Student: The target is a YlbF family regulator from a Syntrophomonadaceae bacterium: MSVFQKAKELALEIKQSQEYQEVRRTGQDVQNNEEARQIVEDIQNAQAQIEFFQNSGMPPSEEQIEEFNNIRLKMQGNSLIQAYLKAQDDYSQLMQQINQSISDEVNN

The starting minibinder is: SAEDFQIFFRTWDRGRKIGATASEIAEEYLEAVREARGNDLSEEEREAVYRRGRSDARMLHLAQRFQ

Computed backbone of the complex, before any changes:
Amino acid sequence: MSVFQKAKELALEIKQSQEYQEVRRTGQDVQNNEEARQIVEDIQNAQAQIEFFQNSGMPPSEEQIEEFNNIRLKMQGNSLIQAYLKAQDDYSQLMQQINQSISDEVNN
Amino acid sequence: SAEDFQIFFRTWDRGRKIGATASEIAEEYLEAVREARGNDLSEEEREAVYRRGRSDARMLHLAQRFQ
Repeated sequence: MSVFQKAKELALEIKQSQEYQEVRRTGQDVQNNEEARQIVEDIQNAQAQIEFFQNSGMPPSEEQIEEFNNIRLKMQGNSLIQAYLKAQDDYSQLMQQINQSISDEVNN
Repeated sequence: SAEDFQIFFRTWDRGRKIGATASEIAEEYLEAVREARGNDLSEEEREAVYRRGRSDARMLHLAQRFQ
């Protein structure tokens, strides 16, 4: 059995984890909620606008900065988005632990 | 401030291209702010800058995940 087959088996186990399932569940909750979805779209639009001006060498305007700040406040106040961010943090922690375990064994 | 915002967005843009976590972006953002100001920041100032950078990086990462 190759190392790539073992990696696939690990991935199947990761997909069974509560952390992975919570990211999927909370992400679906955000997608299915109009208010949460609108906040995500607002972030996407603001980011795209700033990226366009950055690629053109232009600094963001004061209006763009204020809009970004307002969206941050909406995000902080939305429980579905906060639940998703928490789930994503938990999943990232799981992946870090897995990577650390692999690294420890390889360097043993 | 507008300068801090520009520093953050450039830092985030570089970080996302190499797969950096929100925490890693926040650390680089803090260092860039410290360098731009030319002074050591107090511990309280460092904490505030780090927390803002991490929060904003999480916001932009979230936007990417739903594209």

Where do they meet?

Tutor: The binder's third helix covers a hydrophobic stretch of the target, including Val40, Ile43, Phe68, Tyr84 and Leu85, flanked by Arg72 and Asp89. Its first helix lies against target Ile50, Pro60 and Ile65. The structures are modeled, so every binding effect is a prediction. Below, substituted residues are the binder's, and their contacts are the target's.

Student: Met59 packs against Ile43, Phe68, Arg72 and Met75, and Arg65 against Tyr84 and Gln88. Does valine in place of Met59, with methionine in place of Arg65, improve, impair or maintain binding?

Tutor: It likely impairs it. Both keep their partners, so contacts explain little. The shorter valine may fill its space less well.

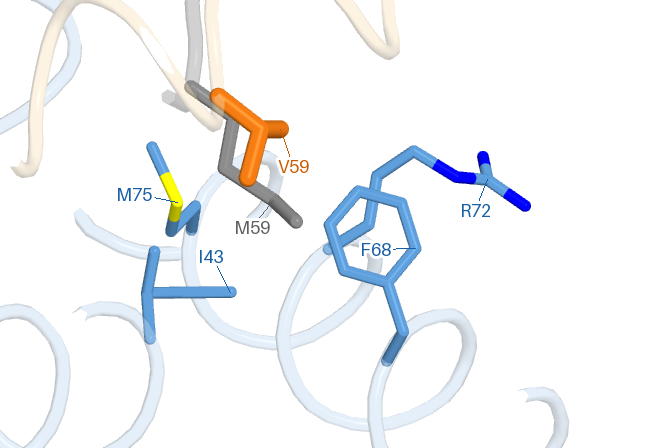
Valine in place of Met59 near Ile43, Phe68, Arg72 and Met75, with old side chain gray, new orange and target residues blue. Only one of the repeated predictions is pictured each time, with dashes for its possible hydrogen bonds; the discussion ignores those that don't recur across predictions.

Student: Phe5 rests on Ile50, Pro60, Ile65 and Phe68, and Trp12 on Gln47. With tyrosine in place of Phe5 and phenylalanine in place of Trp12, do we lose affinity?

Tutor: No, predicted affinity is kept. Tyr5 leaves Ile50 and Pro60 but hydrogen-bonds to Asn69 and Arg72, perhaps compensating. Phe12 only grazes Gln47.

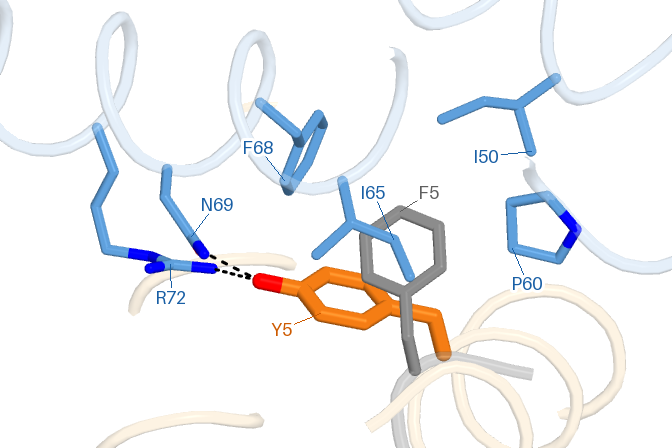
Tyrosine in place of Phe5, with Ile50, Pro60, Asn69 and Arg72.

Student: What would you expect from lysine in place of Arg65, which lies against Tyr84 and Gln88?

Tutor: Probably no change. Lysine hardly reaches either, suggesting those contacts contribute little.

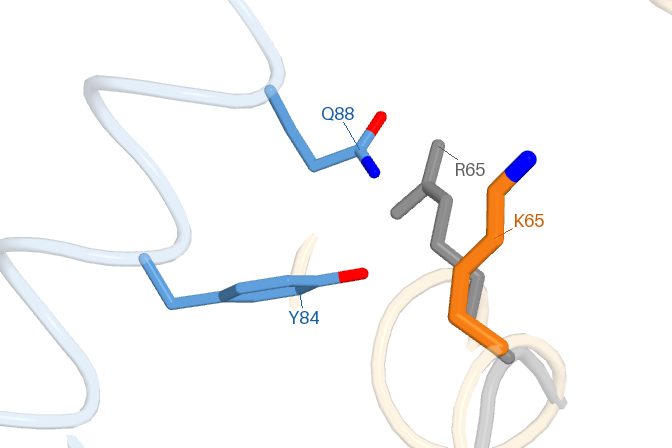
Lysine in place of Arg65, with Tyr84 and Gln88.

Student: Ser55 skims Arg72, Met75 and Gln76, while Leu62 packs against Val40, Tyr84 and Leu85. What follows from glutamate in place of Ser55 and methionine in place of Leu62?

Tutor: Predicted binding becomes stronger, and this is the new baseline. Glu55 settles against Arg72, and Met62 additionally reaches Val30 and Ile81. Its longer, flexible chain may fill that hydrophobic pocket better, though either substitution could contribute.

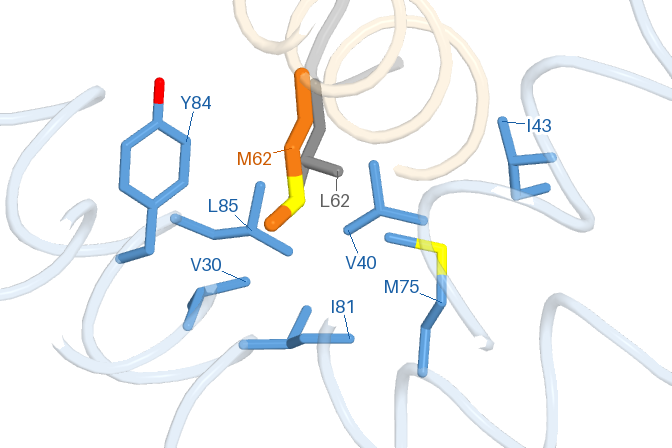
Methionine in place of Leu62, with Val30, Val40, Ile81, Tyr84 and Leu85.

Student: Ala2 brushes Pro60 and Ile65; Arg58 packs on Leu85 and forms a salt bridge with Asp89. How would you rate arginine in place of Ala2 with lysine in place of Arg58?

Tutor: They likely improve binding, and both join the baseline. Arg2 hydrogen-bonds to the Pro60 backbone and packs on Ile65, plausibly anchoring the first helix. Lys58 keeps its predecessor's partners and also packs against Asp89.

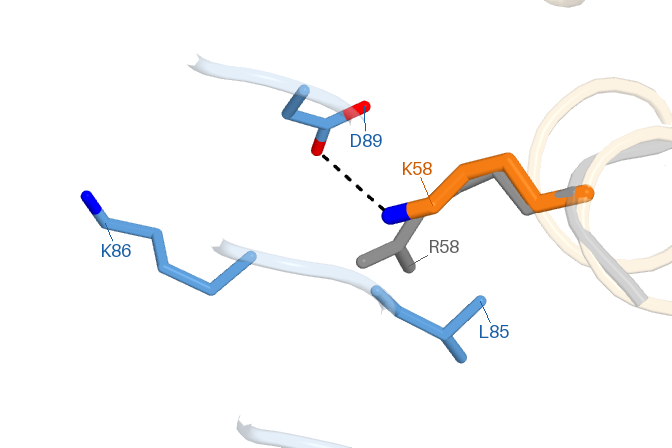
Lysine in place of Arg58, with Leu85, Lys86 and Asp89.

Student: Arg65 now packs only on Gln88. Does lysine in place of Arg65 cost affinity on this baseline?

Tutor: No, it holds in the model. Again lysine makes only glancing contact with Tyr84 and Gln88. Arg65 stays.

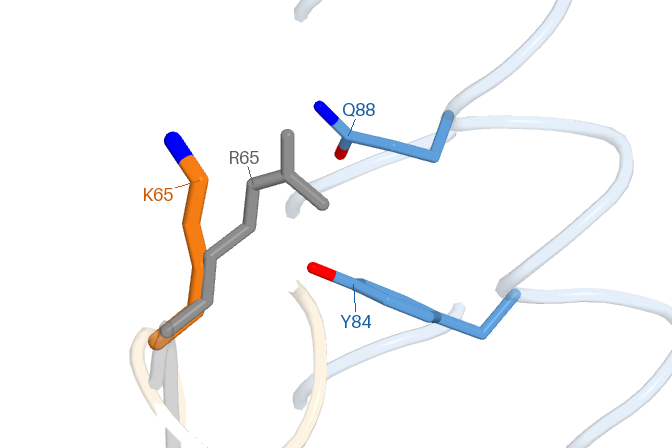
Lysine in place of Arg65, beside Tyr84 and Gln88.

Student: Lys58 pairs with Asp89, and Met62 occupies the pocket between Val30 and Leu85. What should asparagine in place of Lys58 and phenylalanine in place of Met62 do to binding?

Tutor: Probably weaken it greatly. Asn58 loses the salt bridge. Phe62 adds Ile43, but binder Glu55 loses its hold on Arg72 and Gln76, and binder Phe66 leaves Gly27. The lost charge, a rigid ring displacing its neighbors, or both could be responsible.

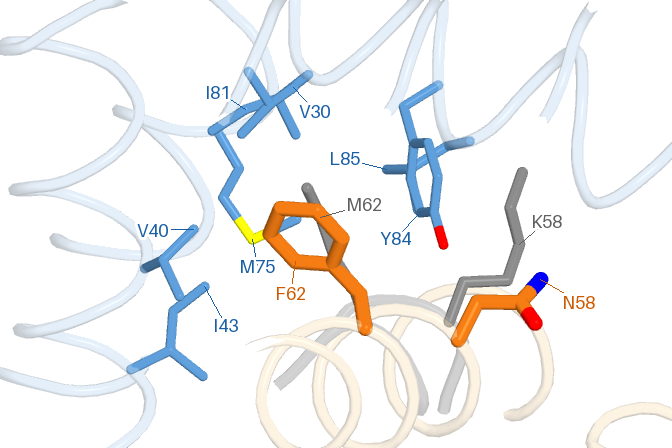
Phenylalanine in place of Met62 and asparagine in place of Lys58, with Val30, Ile43, Tyr84 and Leu85.

Student: Beside Met62's pocket, Phe66 covers Gly27, Val30, Gln31, Val40 and Tyr84. What is the consequence of leucine in place of both Met62 and Phe66?

Tutor: Modeled binding becomes weaker. Leu62 misses Val30 and Ile81, while Leu66 gives up packing on Gly27 and Gln31, despite a backbone hydrogen bond with Gln31. The patch seems underfilled.

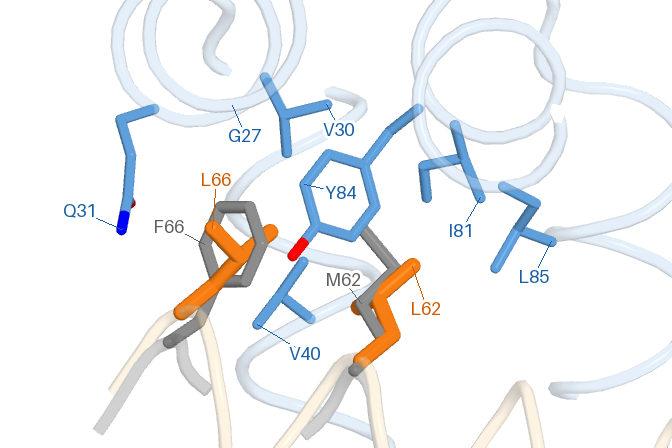
Leucine in place of Phe66 and Met62, with Gly27, Val30, Gln31 and Ile81.

Student: Phe5 sits among Ile50, Pro60, Ile65 and Phe68; Glu55 touches Arg72 and hydrogen-bonds to Gln76. What is your estimate for histidine in place of Phe5 with asparagine in place of Glu55?

Tutor: They likely maintain binding, so the baseline stands. His5 keeps Ile65 and hydrogen-bonds to Asn69, while binder Phe9 picks up Pro60, possibly offsetting lost packing. Asn55 has no lasting contact.

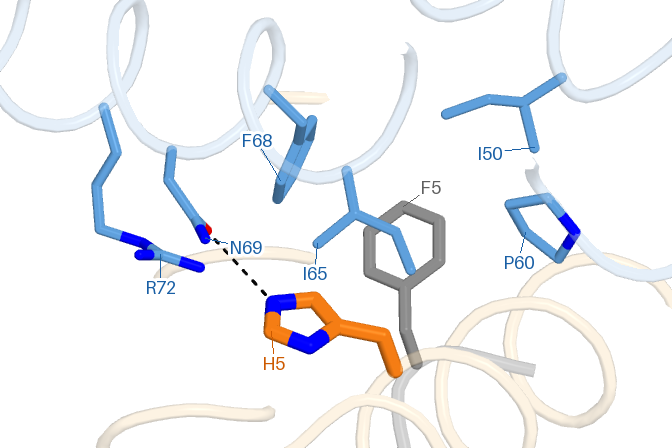
Histidine in place of Phe5, with Pro60, Ile65, Phe68 and Asn69.

Student: Glu55 lies against Arg72 and Gln76, and Gln67 just skims Gln44 and Gln47. Does affinity fall with arginine in place of Glu55 and glutamate in place of Gln67?

Tutor: No, it is predicted to stay about level. Arg55 packs on Arg72 despite their like charges, while binder Arg52 loses that contact, perhaps trading one repulsion for another. Glu67 merely brushes Gln31.

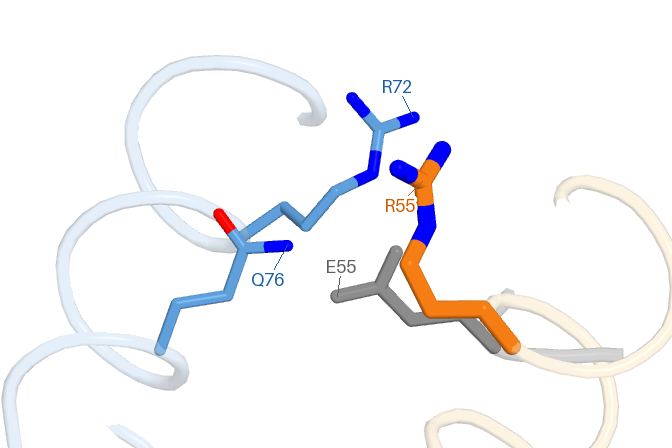
Arginine in place of Glu55, with Arg72 and Gln76.

Student: Phe9 packs on Ile50, and Arg52 against the similarly charged Arg72. What do you expect of valine in place of Phe9 with glutamate in place of Arg52?

Tutor: Probably weaker binding. Val9 touches Ile50, Phe53 and Gln54, but binder Phe5 loses Ile50 and binder Gln6 loses Pro59. Glu52 finds no stable partner, and binder Glu55 leaves Arg72. Lost packing may outweigh the relief from repulsion.

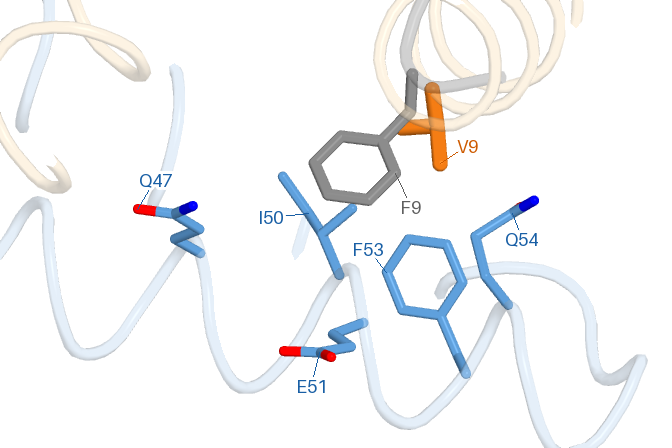
Valine in place of Phe9, with Ile50, Phe53 and Gln54.

Student: Glu55 contacts Arg72 and Gln76, and Arg65 contacts Gln88. What happens with leucine in place of Glu55 and asparagine in place of Arg65?

Tutor: Computed binding is essentially unchanged. Leu55 packs on Arg72, Met75 and Gln76; Asn65 hydrogen-bonds to Tyr84. Position 55 appears tolerant, hinting that Met62 supplied more of their earlier joint gain.

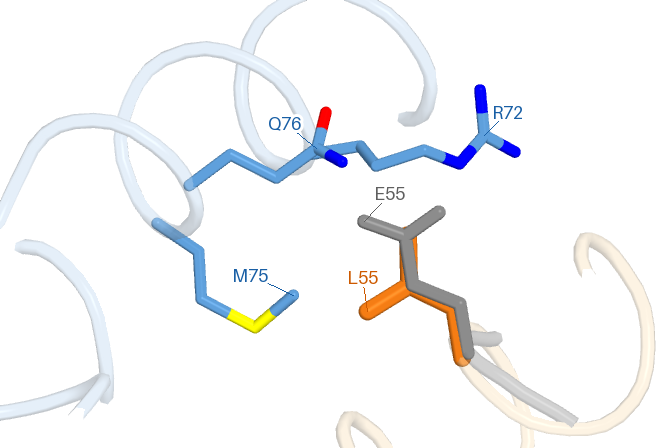
Leucine in place of Glu55, with Arg72, Met75 and Gln76.

Student: Leu60 packs on Ile43, Gln47 and Phe68. Ala63 touches Ile43 and Gln44, with a backbone hydrogen bond to Gln44. Would valine in place of Leu60 and threonine in place of Ala63 help, hurt or do neither?

Tutor: They likely hurt severely. Thr63 adds a hydrogen bond to Gln47, but Val60 loses Ile43 and binder Met62 loses Val30. Both newcomers branch close to the backbone, which helices tend to disfavor, and threonine may crowd a tight spot.

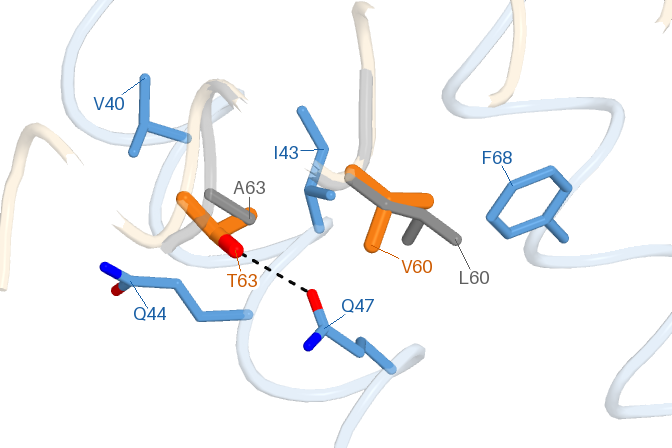
Threonine in place of Ala63 and valine in place of Leu60, with Ile43, Gln44, Gln47 and Phe68.

Student: Met62 extends to Val30 and Ile81, and Arg65 touches Gln88. Do we lose affinity with leucine in place of Met62 and phenylalanine in place of Arg65?

Tutor: Yes, predicted affinity falls. Phe65 shifts to Tyr84, and Leu62 again falls short of Val30 and Ile81. That recurring gap supports methionine, although no variant isolates it.

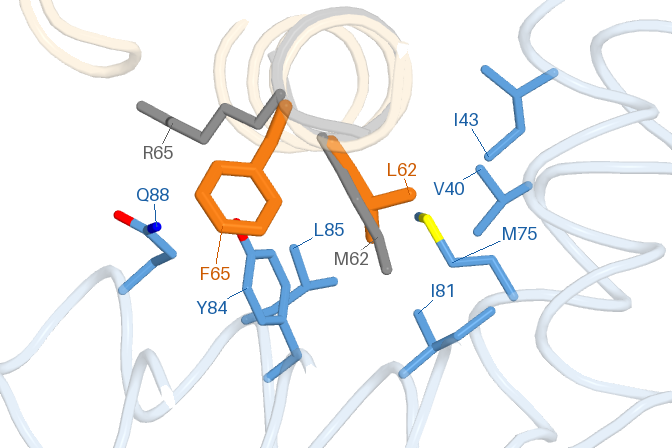
Leucine in place of Met62 and phenylalanine in place of Arg65, with Val40, Ile81, Tyr84 and Gln88.

Student: Asp13 only grazes Gln54. What would glutamine in place of Asp13 do, if anything?

Tutor: Probably strengthen binding, so it enters the baseline. Gln13 only lightly touches Glu51 and Gln54, but binder Phe9 now packs on Glu51. Asp13 lay near that acidic residue in the starting design, so removing its charge may ease repulsion.

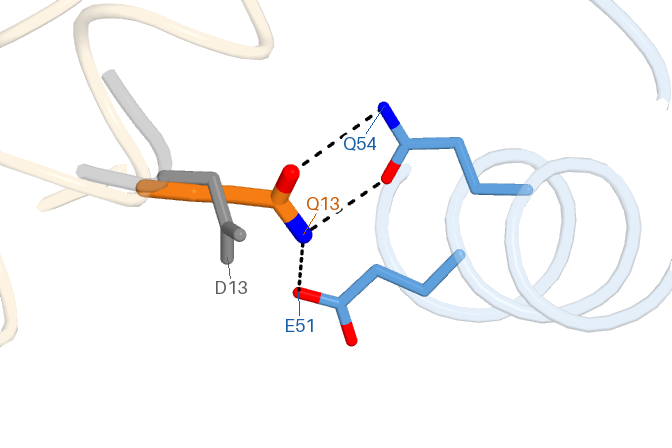
Glutamine in place of Asp13, with Glu51 and Gln54.

Student: Arg2 holds the Pro60 backbone and Ile65, while Arg52 lies against Arg72. What results from serine in place of Arg2 and glutamate in place of Arg52?

Tutor: Binding is predicted to weaken. Ser2 loses the hydrogen bond and scarcely reaches Ile65. Glu52 again goes unpartnered, and binder Glu55 again leaves Arg72, so either substitution may be costly.

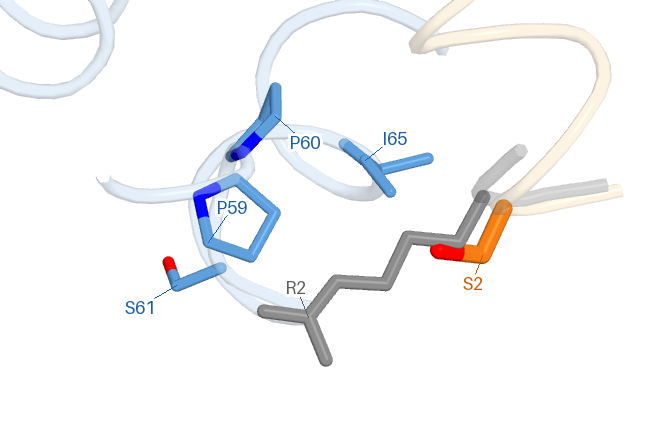
Serine in place of Arg2, with Pro59, Pro60, Ser61 and Ile65.

Student: Which design comes out best?

Tutor: The one with Arg2, Gln13, Glu55, Lys58 and Met62, predicted to bind far better than the start: SREDFQIFFRTWQRGRKIGATASEIAEEYLEAVREARGNDLSEEEREAVYRRGREDAKMLHMAQRFQ

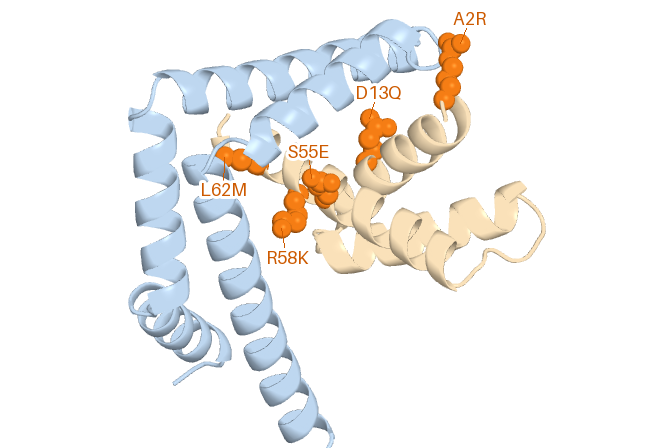
The final complex, target pale blue and binder pale orange, with side chains that differ from the start as orange spheres.

Student: So what does this target want?

Tutor: The predictions favor a hydrophobic core on the binder's third helix: Met59 and Leu60 over target Ile43 and Phe68, flexible Met62 reaching Val30 and Ile81, small Ala63, and aromatic Phe66. Around it, they favor a positive residue at 58 facing target Asp89, a long hydrogen-bond donor at 2 facing Pro60, and a neutral residue at 13 near Glu51. Binder position 5 accepts several rings, 55 is permissive, and 65 accepts polar alternatives.

They disfavor shortening the core's long side chains, threonine at 63, phenylalanine at 62, valine at 9 and glutamate at 52, though each of those cautions comes from paired substitutions.